# Nanobody substitutions against a Bacillales helix-turn-helix regulator

The starting design is a nanobody (VHH) that sits against helices and adjoining loops of a helix-turn-helix transcriptional regulator from Bacillales. Nothing here is measured: both the structures and the effects on binding are computed predictions.

Target: MKLNEWLLNYRKDSGLTQQEVADKAGMARTTYSSIEQGRRKPSVAKAMRIASLLGFKWTLFFDEKLRDSSHCFEDKKVKT

Starting design: EVQLVESGGGLVQAGGSLRLSCVASGIITDDTVLAWYRQPPGNERDWVATIWRKRLAYADSVKGRFTVSRDNAKNTLYLQMNSLEPEDTATYYCWDVTRDIWGQGTLVTVSS

This is the structural model for those sequences.
């Protein structure tokens, strides 16, 4: 299983640890870590909780094309 | 036991504005993760916005038009919707993410 780098990037951009995400998404840290590492596919309910917390659409867990689109364009990155 | 009740939905013309409210029966704090979702007719629930502490996040389709906020003293979450488009037509739900508690929804119809 390969690391879900897109999910890792959303978490890092949010400034949250795996423990903090797990706590707020209402799941065990080991469950969240397994999802981030690509070892475990979340249920729709878990996907929605993680996505809402980190600020992306939950369907991103289930469609590679959506992951690319969502990651690239929503950040509040300032073009200075 | 916490319950969430949305209100403020209705019929509005394109270009108009509407403010949705979501009242919680229990206490919400800055640490409560609250989100707005919407379900267009015949489609799945789609993420709209999240507020947690000072973090505000919005879906691309609503960014710049919608503003999420809350008033903890009133246990209320708000969604200010401006420049509404027919594509915004949906049932809008509020959600306490951590507790997995959904409101019943409030219907917003944007007419052209």
């Amino acid at each position: 299983m390969k690391l879900n780098e897109w999910l890792l990037n959303y978490r890092k951009d949010s400034g949250l640890t795996q423990q903090e995400v797990a706590d707020k998404a209402g799941m065990a840290r080991t469950t969240y870590s397994s999802i981030e590492q690509g070892r475990r596919k979340p249920s729709v309910a878990k996907a929605m909780r993680i996505a809402s917390l980190l600020g992306f659409k939950w369907t991103l867990f289930f469609d590679e094309k959506l992951r690319d689109s969502s990651h690239c364009f929503e950040d509040k990155k300032v073009k200075t | 036991e916490v319950q969430l009740v949305e209100s403020g939905g209705g019929l509005v013309q394109a270009g108009g504005s509407l403010r949705l409210s979501c009242v919680a029966s229990g206490i919400i704090t800055d640490d409560t993760v609250l989100a707005w979702y919407r379900q267009p007719p015949g489609n799945e629930r789609d993420w709209v916005a999240t507020i947690w502490r000072k973090r505000l996040a919005y879906a691309d389709s609503v960014k710049g038009r919608f503003t999420v906020s809350r008033d903890n003293a009133k246990n209320t979450l708000y969604l200010q919707m401006n420049s509404l488009e027919p594509e915004d037509t949906a049932t809008y739900y509020c959600w306490d993410v951590t507790r997995d508690i959904w409101g019943q929804g409030t219907l917003v119809t944007v007419s052209s």

Numbering is sequential along each chain, and residues are the binder's unless assigned to the target.

D31 in CDR1 makes a salt bridge and a backbone hydrogen bond with target K24, while V33, W52 and T98 pack around that lysine. In CDR2, T50 and R55 hydrogen-bond to the target backbone at S52 and S14, respectively. In CDR3, W95, V97 and D100 meet target R49. Framework residues Y37, E44 through W47, and W102 cover target M48, S52 and G55 through W58.

Each round modifies the parent sequence, the best design so far.

## Round 1: Y58H/T98L

Following Y58H/T98L, the binder is predicted to bind about as tightly as the parent sequence, which is kept. Position 58 makes no lasting contact either way. Leucine lacks the hydroxyl that links T98 to the backbone of target K24, but L98 and V97 gain backbone hydrogen bonds to target R49, which may compensate.

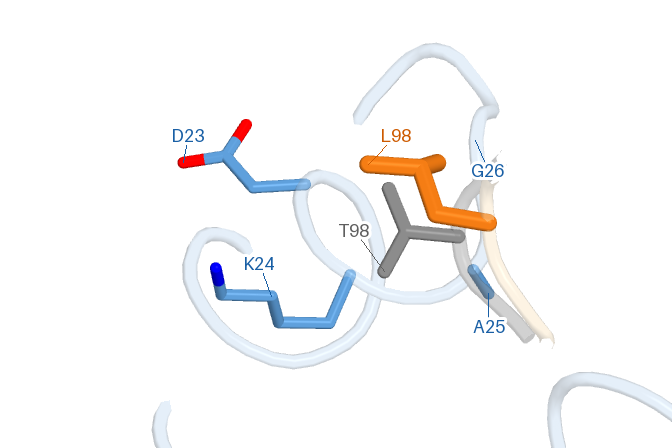
T98L near target D23, K24, A25 and G26, with the old side chain gray, the new one orange and target residues blue. These views use one predicted model apiece and draw its polar contacts as dashes; the description keeps to bonds found in a majority of the models.

## Round 2: D31Q/V33M

The predicted effect of D31Q/V33M on binding is strongly detrimental. Glutamine removes the charge paired with target K24, and methionine may crowd the space V33 fills against target K24 and L53. The variant cannot be placed reliably, so both explanations are tentative.

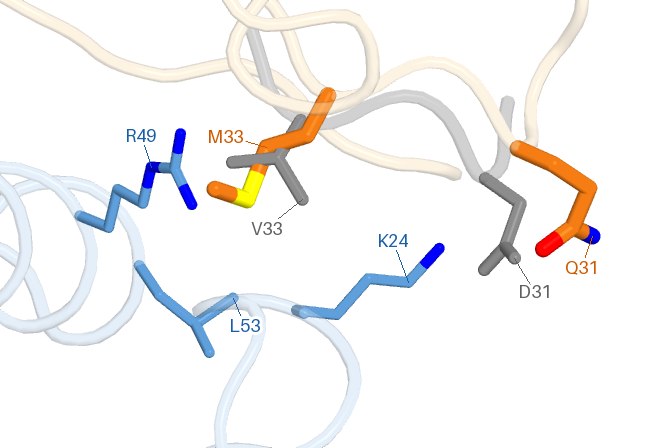
V33M and D31Q beside target K24, R49 and L53.

## Round 3: T50N/R55K

After T50N/R55K, the binder is expected to hold the target far more loosely. No dependable complex emerges. Both original side chains hydrogen-bond to the target backbone, and their replacements, though still polar, may have the wrong reach or geometry.

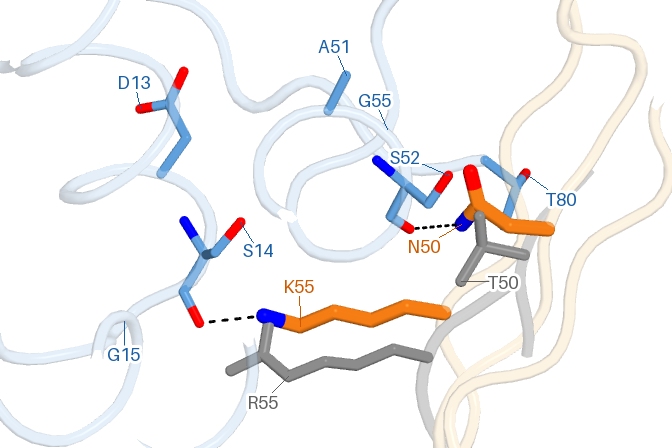
R55K and T50N with target residues including S14 and S52.

## Round 4: D31Q/T50S

Following D31Q/T50S, the binder is predicted to bind less tightly. Q31 only grazes target K24, losing the salt bridge and backbone hydrogen bond. S50 keeps its hydrogen bond to target S52 but, without threonine's methyl group, stops packing there. Either loss could matter.

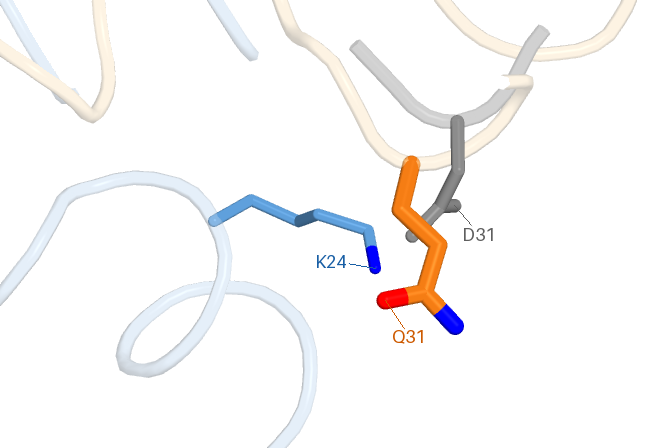
D31Q beside target K24.

## Round 5: D31E/W95M

The computed effect of D31E/W95M on binding is favorable, and this variant becomes the parent sequence. E31 preserves the interactions with target K24. W95 lay against target M48 and R49, whereas M95 only brushes target R49 and S52. Y37 gains a hydrogen bond to the backbone of target M48, so the slimmer methionine may let the framework settle better, although neither substitution is tested alone.

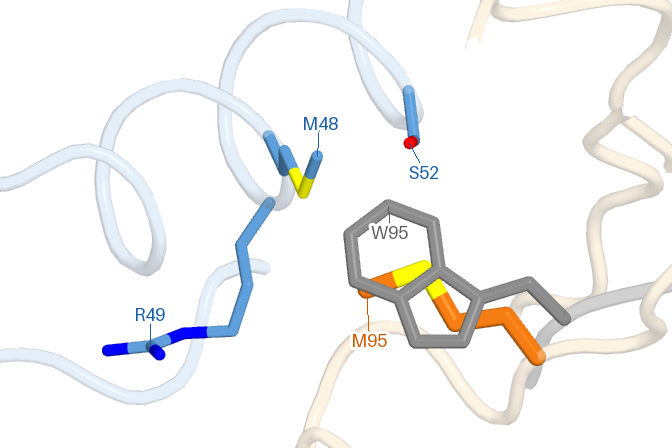
W95M near target M48, R49 and S52.

## Round 6: R55L/A57L

After R55L/A57L, the modelled hold on the target is much looser, and the binder's placement is uncertain. Leucine cannot replace the hydrogen bond from R55 to target S14. At position 57, where alanine just reaches target G55, it may be too bulky.

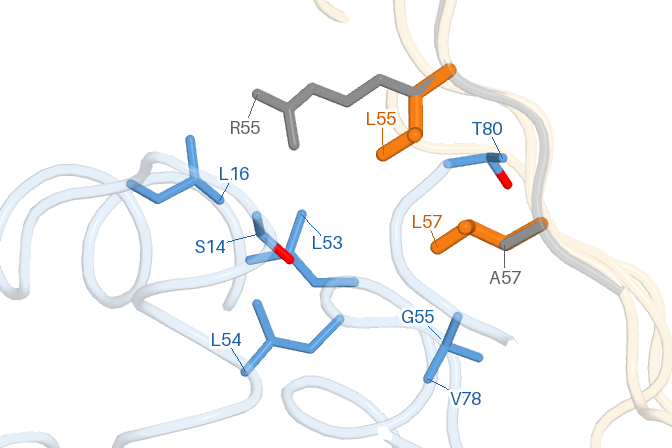
R55L and A57L overlaid on the parent's pose, near target S14, L16 and G55.

## Round 7: E31D/W52L

Following E31D/W52L, the binder is expected to bind less tightly. The broad W52 ring spans target L16, K24 and L53, while L52 reaches only the lysine. D31 loses its bonds to target K24, and binder R53 brings a like charge close to that residue, probably adding repulsion.

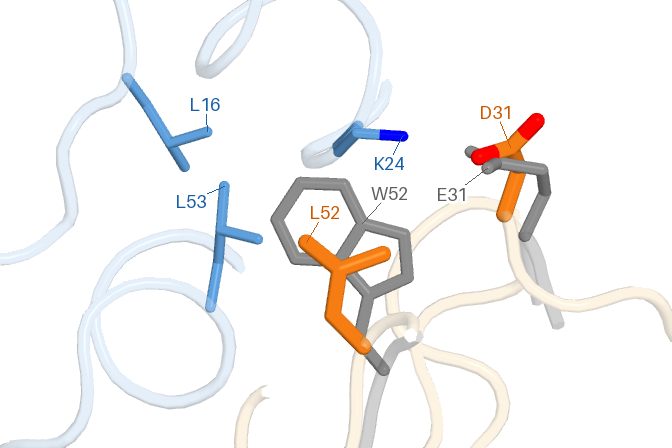
W52L and E31D with target L16, K24 and L53.

## Round 8: W52I/M95W

The predicted effect of W52I/M95W on binding is detrimental. Like leucine, I52 gives up target L16 and L53. W95 rests against target M48, R49 and S52, but Y37 loses its hydrogen bond to target M48, and both Y37 and R45 lose contacts with target W58. W47 gains packing against target K57, while R53 pairs with target E20 but approaches the like-charged target K24. The gains apparently do not cover the losses.

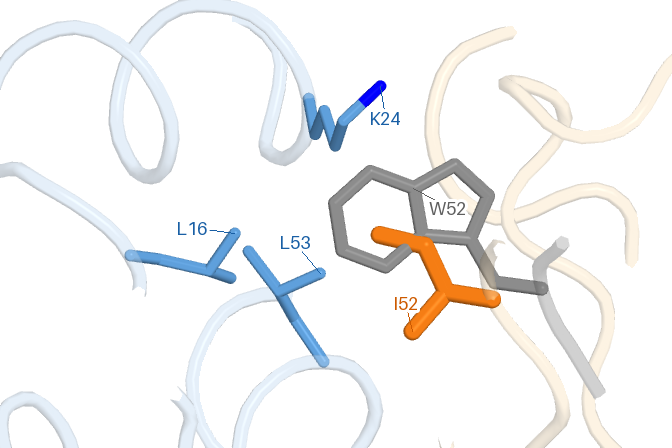
W52I with target L16, K24 and L53.

## Round 9: E31D/L56T

After E31D/L56T, the binder is predicted to hold on far more loosely. D31 keeps the same bonds to target K24, and neither residue at position 56 steadily touches the target. The contacts do not explain this result.

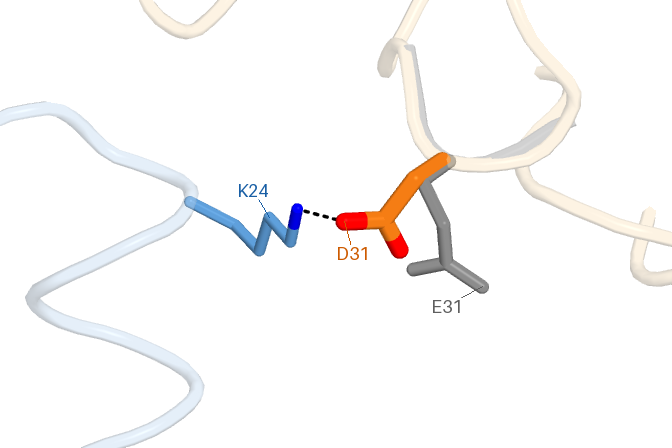
E31D beside target K24.

## Round 10: E31D/V33W

Following E31D/V33W, the binder is expected to bind much less tightly, and its orientation is unresolved. Aspartate pairs with target K24 in other designs, so the likelier cause is a large tryptophan where valine fits against target K24 and L53.

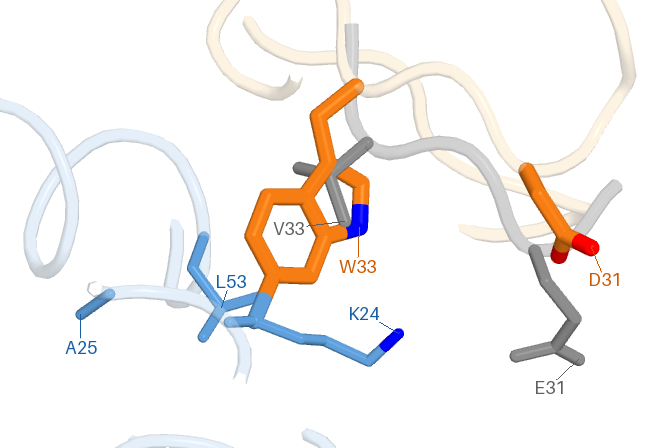
V33W and E31D near target K24, A25 and L53.

## Round 11: L56F/V97I

The computed effect of L56F/V97I on binding is severely detrimental, leaving no trustworthy complex. V97 lies against the target helix at R49 and S52, where even an extra methyl group may not fit. L56 has no steady contact, but replacing it could disturb CDR2.

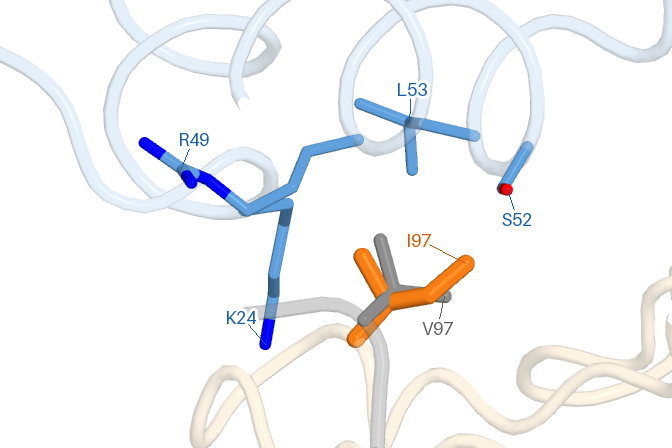
V97I overlaid on the parent's pose, near target K24, R49, S52 and L53.

## Round 12: L56I/D100N

After L56I/D100N, the binder is predicted to hold on about as tightly as the parent sequence, which stays. Position 56 remains off the interface. N100 still packs against target R49 but loses the salt bridge, suggesting that this charge pair is dispensable.

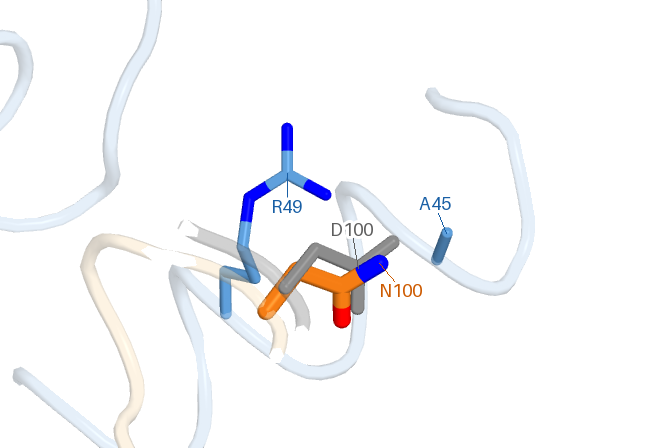
D100N near target A45 and R49.

## Round 13: V97Y/D100S

Following V97Y/D100S, predicted binding is far weaker, with no reliable placement. Round 12 tolerates losing the charge at position 100, so tyrosine crowding target R49 and S52 is the more plausible cause. The small S100 may also give up packing against target R49.

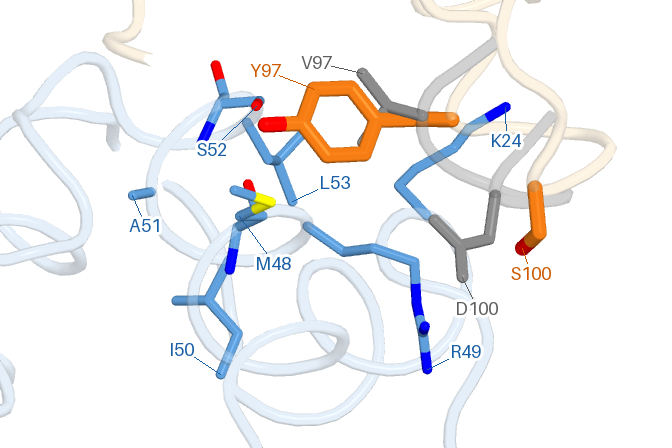
V97Y and D100S overlaid on the parent's pose, near target K24 and M48 through L53.

## Round 14: T50D/M95F

The modelled effect of T50D/M95F on binding is strongly detrimental, and the new contacts cannot be assigned. Aspartate cannot donate a hydrogen bond to the backbone of target S52 as threonine can, and may bury a charge. F95 adds rigid bulk near target R49 and S52.

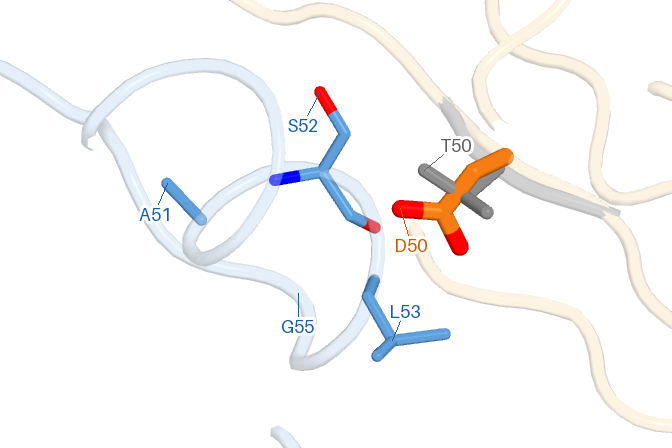
T50D overlaid on the parent's pose, near target A51, S52, L53 and G55.

## Round 15: W52R/L56R

After W52R/L56R, the binder is expected to hold the target much more loosely. R52 still meets target L16 but leaves target K24 and L53. It hydrogen-bonds to the backbone of target S14 while R55 loses that bond, and E31 loses its backbone hydrogen bond to target K24. R56 makes no lasting contact. Arginine seems a poor substitute for a flat ring on this largely nonpolar patch.

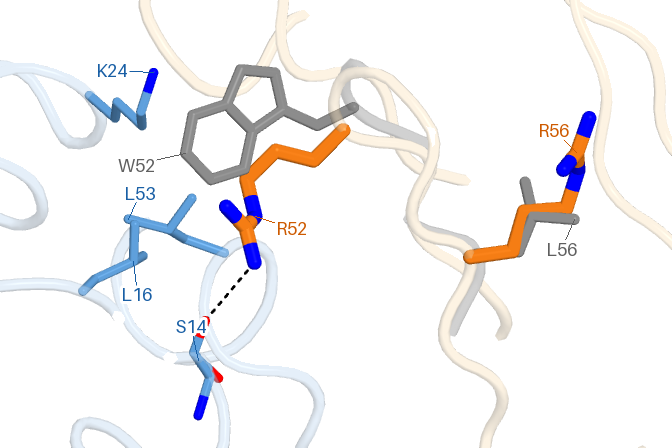
W52R and L56R with target S14, L16, K24 and L53.

## Round 16: V33L/M95E

Following V33L/M95E, the binder is predicted to bind far less tightly and finds no convincing fit. Leucine again enlarges position 33 beside target K24 and L53. E95 could in principle pair with target R49, but burying its charge may cost more than that would return.

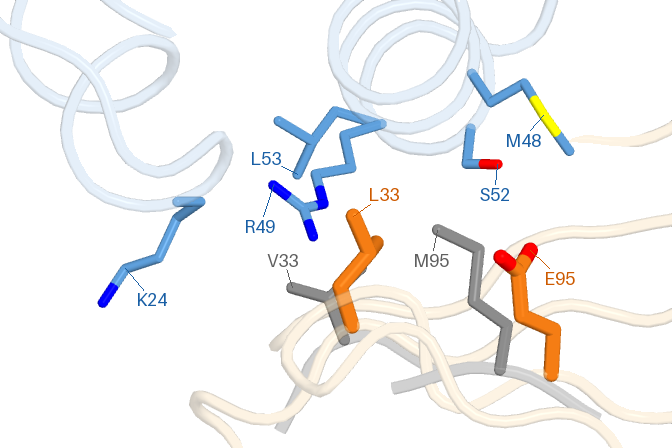
V33L and M95E near target K24, M48, R49, S52 and L53.

## Round 17: E31I/R55S

The predicted effect of E31I/R55S on binding is highly detrimental. The complex is poorly defined, but isoleucine cannot form the salt bridge to target K24, and serine is probably too short to reach the backbone of target S14.

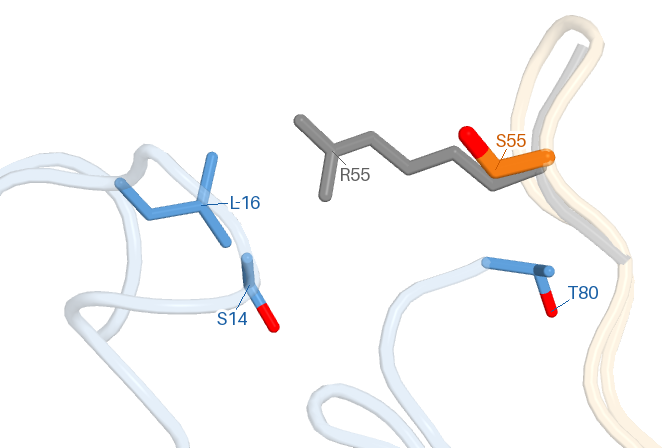
R55S overlaid on the parent's pose, near target S14, L16 and T80.

## Round 18: E31D/A57P

After E31D/A57P, the binder is predicted to hold on more tightly, and this variant becomes the parent sequence. D31 retains the bonds to target K24. P57 sits against G55 in a target loop, which alanine only skimmed. Proline's compact ring may fill that gap and stiffen CDR2, though its contribution is not isolated.

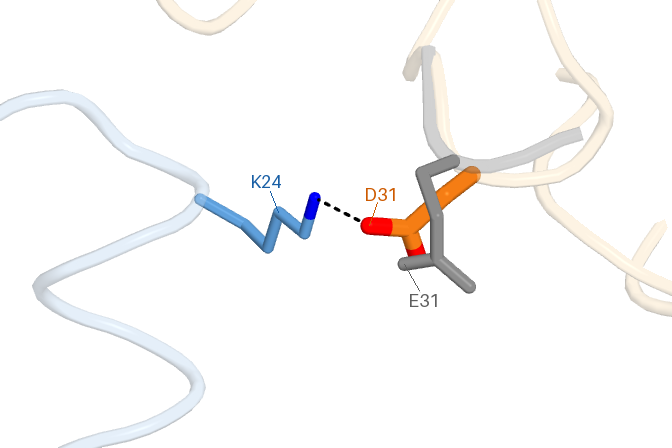
E31D beside target K24.

## Round 19: A59I/T98Q

Following A59I/T98Q, the binder is expected to bind less tightly. I59 packs more fully against target K57 than alanine does, but D46 loses its salt bridge to that lysine, possibly a poor trade. Q98 still lies against target K24, while its hydrogen bond moves from that residue's backbone to the backbone of target D23.

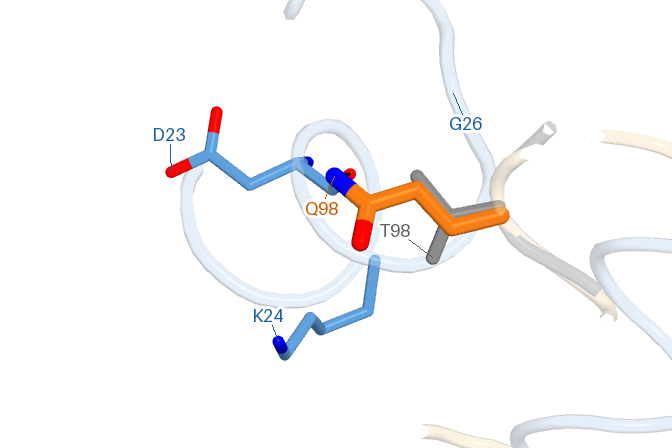
T98Q near target D23, K24 and G26.

## The resulting design: A57P/W95M

The best design comes from round 18 and is predicted to bind more tightly than the start. It carries A57P/W95M, with position 31 back at aspartate.

Final design: EVQLVESGGGLVQAGGSLRLSCVASGIITDDTVLAWYRQPPGNERDWVATIWRKRLPYADSVKGRFTVSRDNAKNTLYLQMNSLEPEDTATYYCMDVTRDIWGQGTLVTVSS

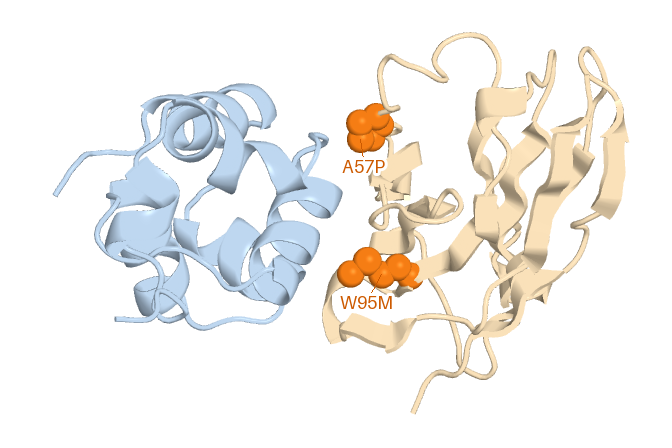
The final complex, with the target pale blue, the binder pale orange and the A57P and W95M side chains as orange spheres.

## What this target wants

Because substitutions come in pairs, preferences at single positions are inferences. Around target K24, the predictions favor an acidic residue at 31, either aspartate or glutamate, a small valine at 33, and a tryptophan at 52 that also covers target L16 and L53. They favor T50 and R55 as hydrogen-bond donors to the target backbone.

Along the target helix bearing M48, R49 and S52, the favored design has a compact V97 and a flexible M95, with Y37 supplying hydrogen bonds and W102 packing. P57 meets target G55, and framework residues E44 through W47 cover the adjoining surface, including the salt bridge from D46 to target K57. Leucine at 98 and asparagine at 100 appear tolerated.

The predictions argue against enlarging positions 33 or 97, removing the charge at 31, or replacing T50, W52 or R55. Position 56 also deserves caution despite making no steady contact: of its replacements, only isoleucine appears in a variant that keeps its predicted binding.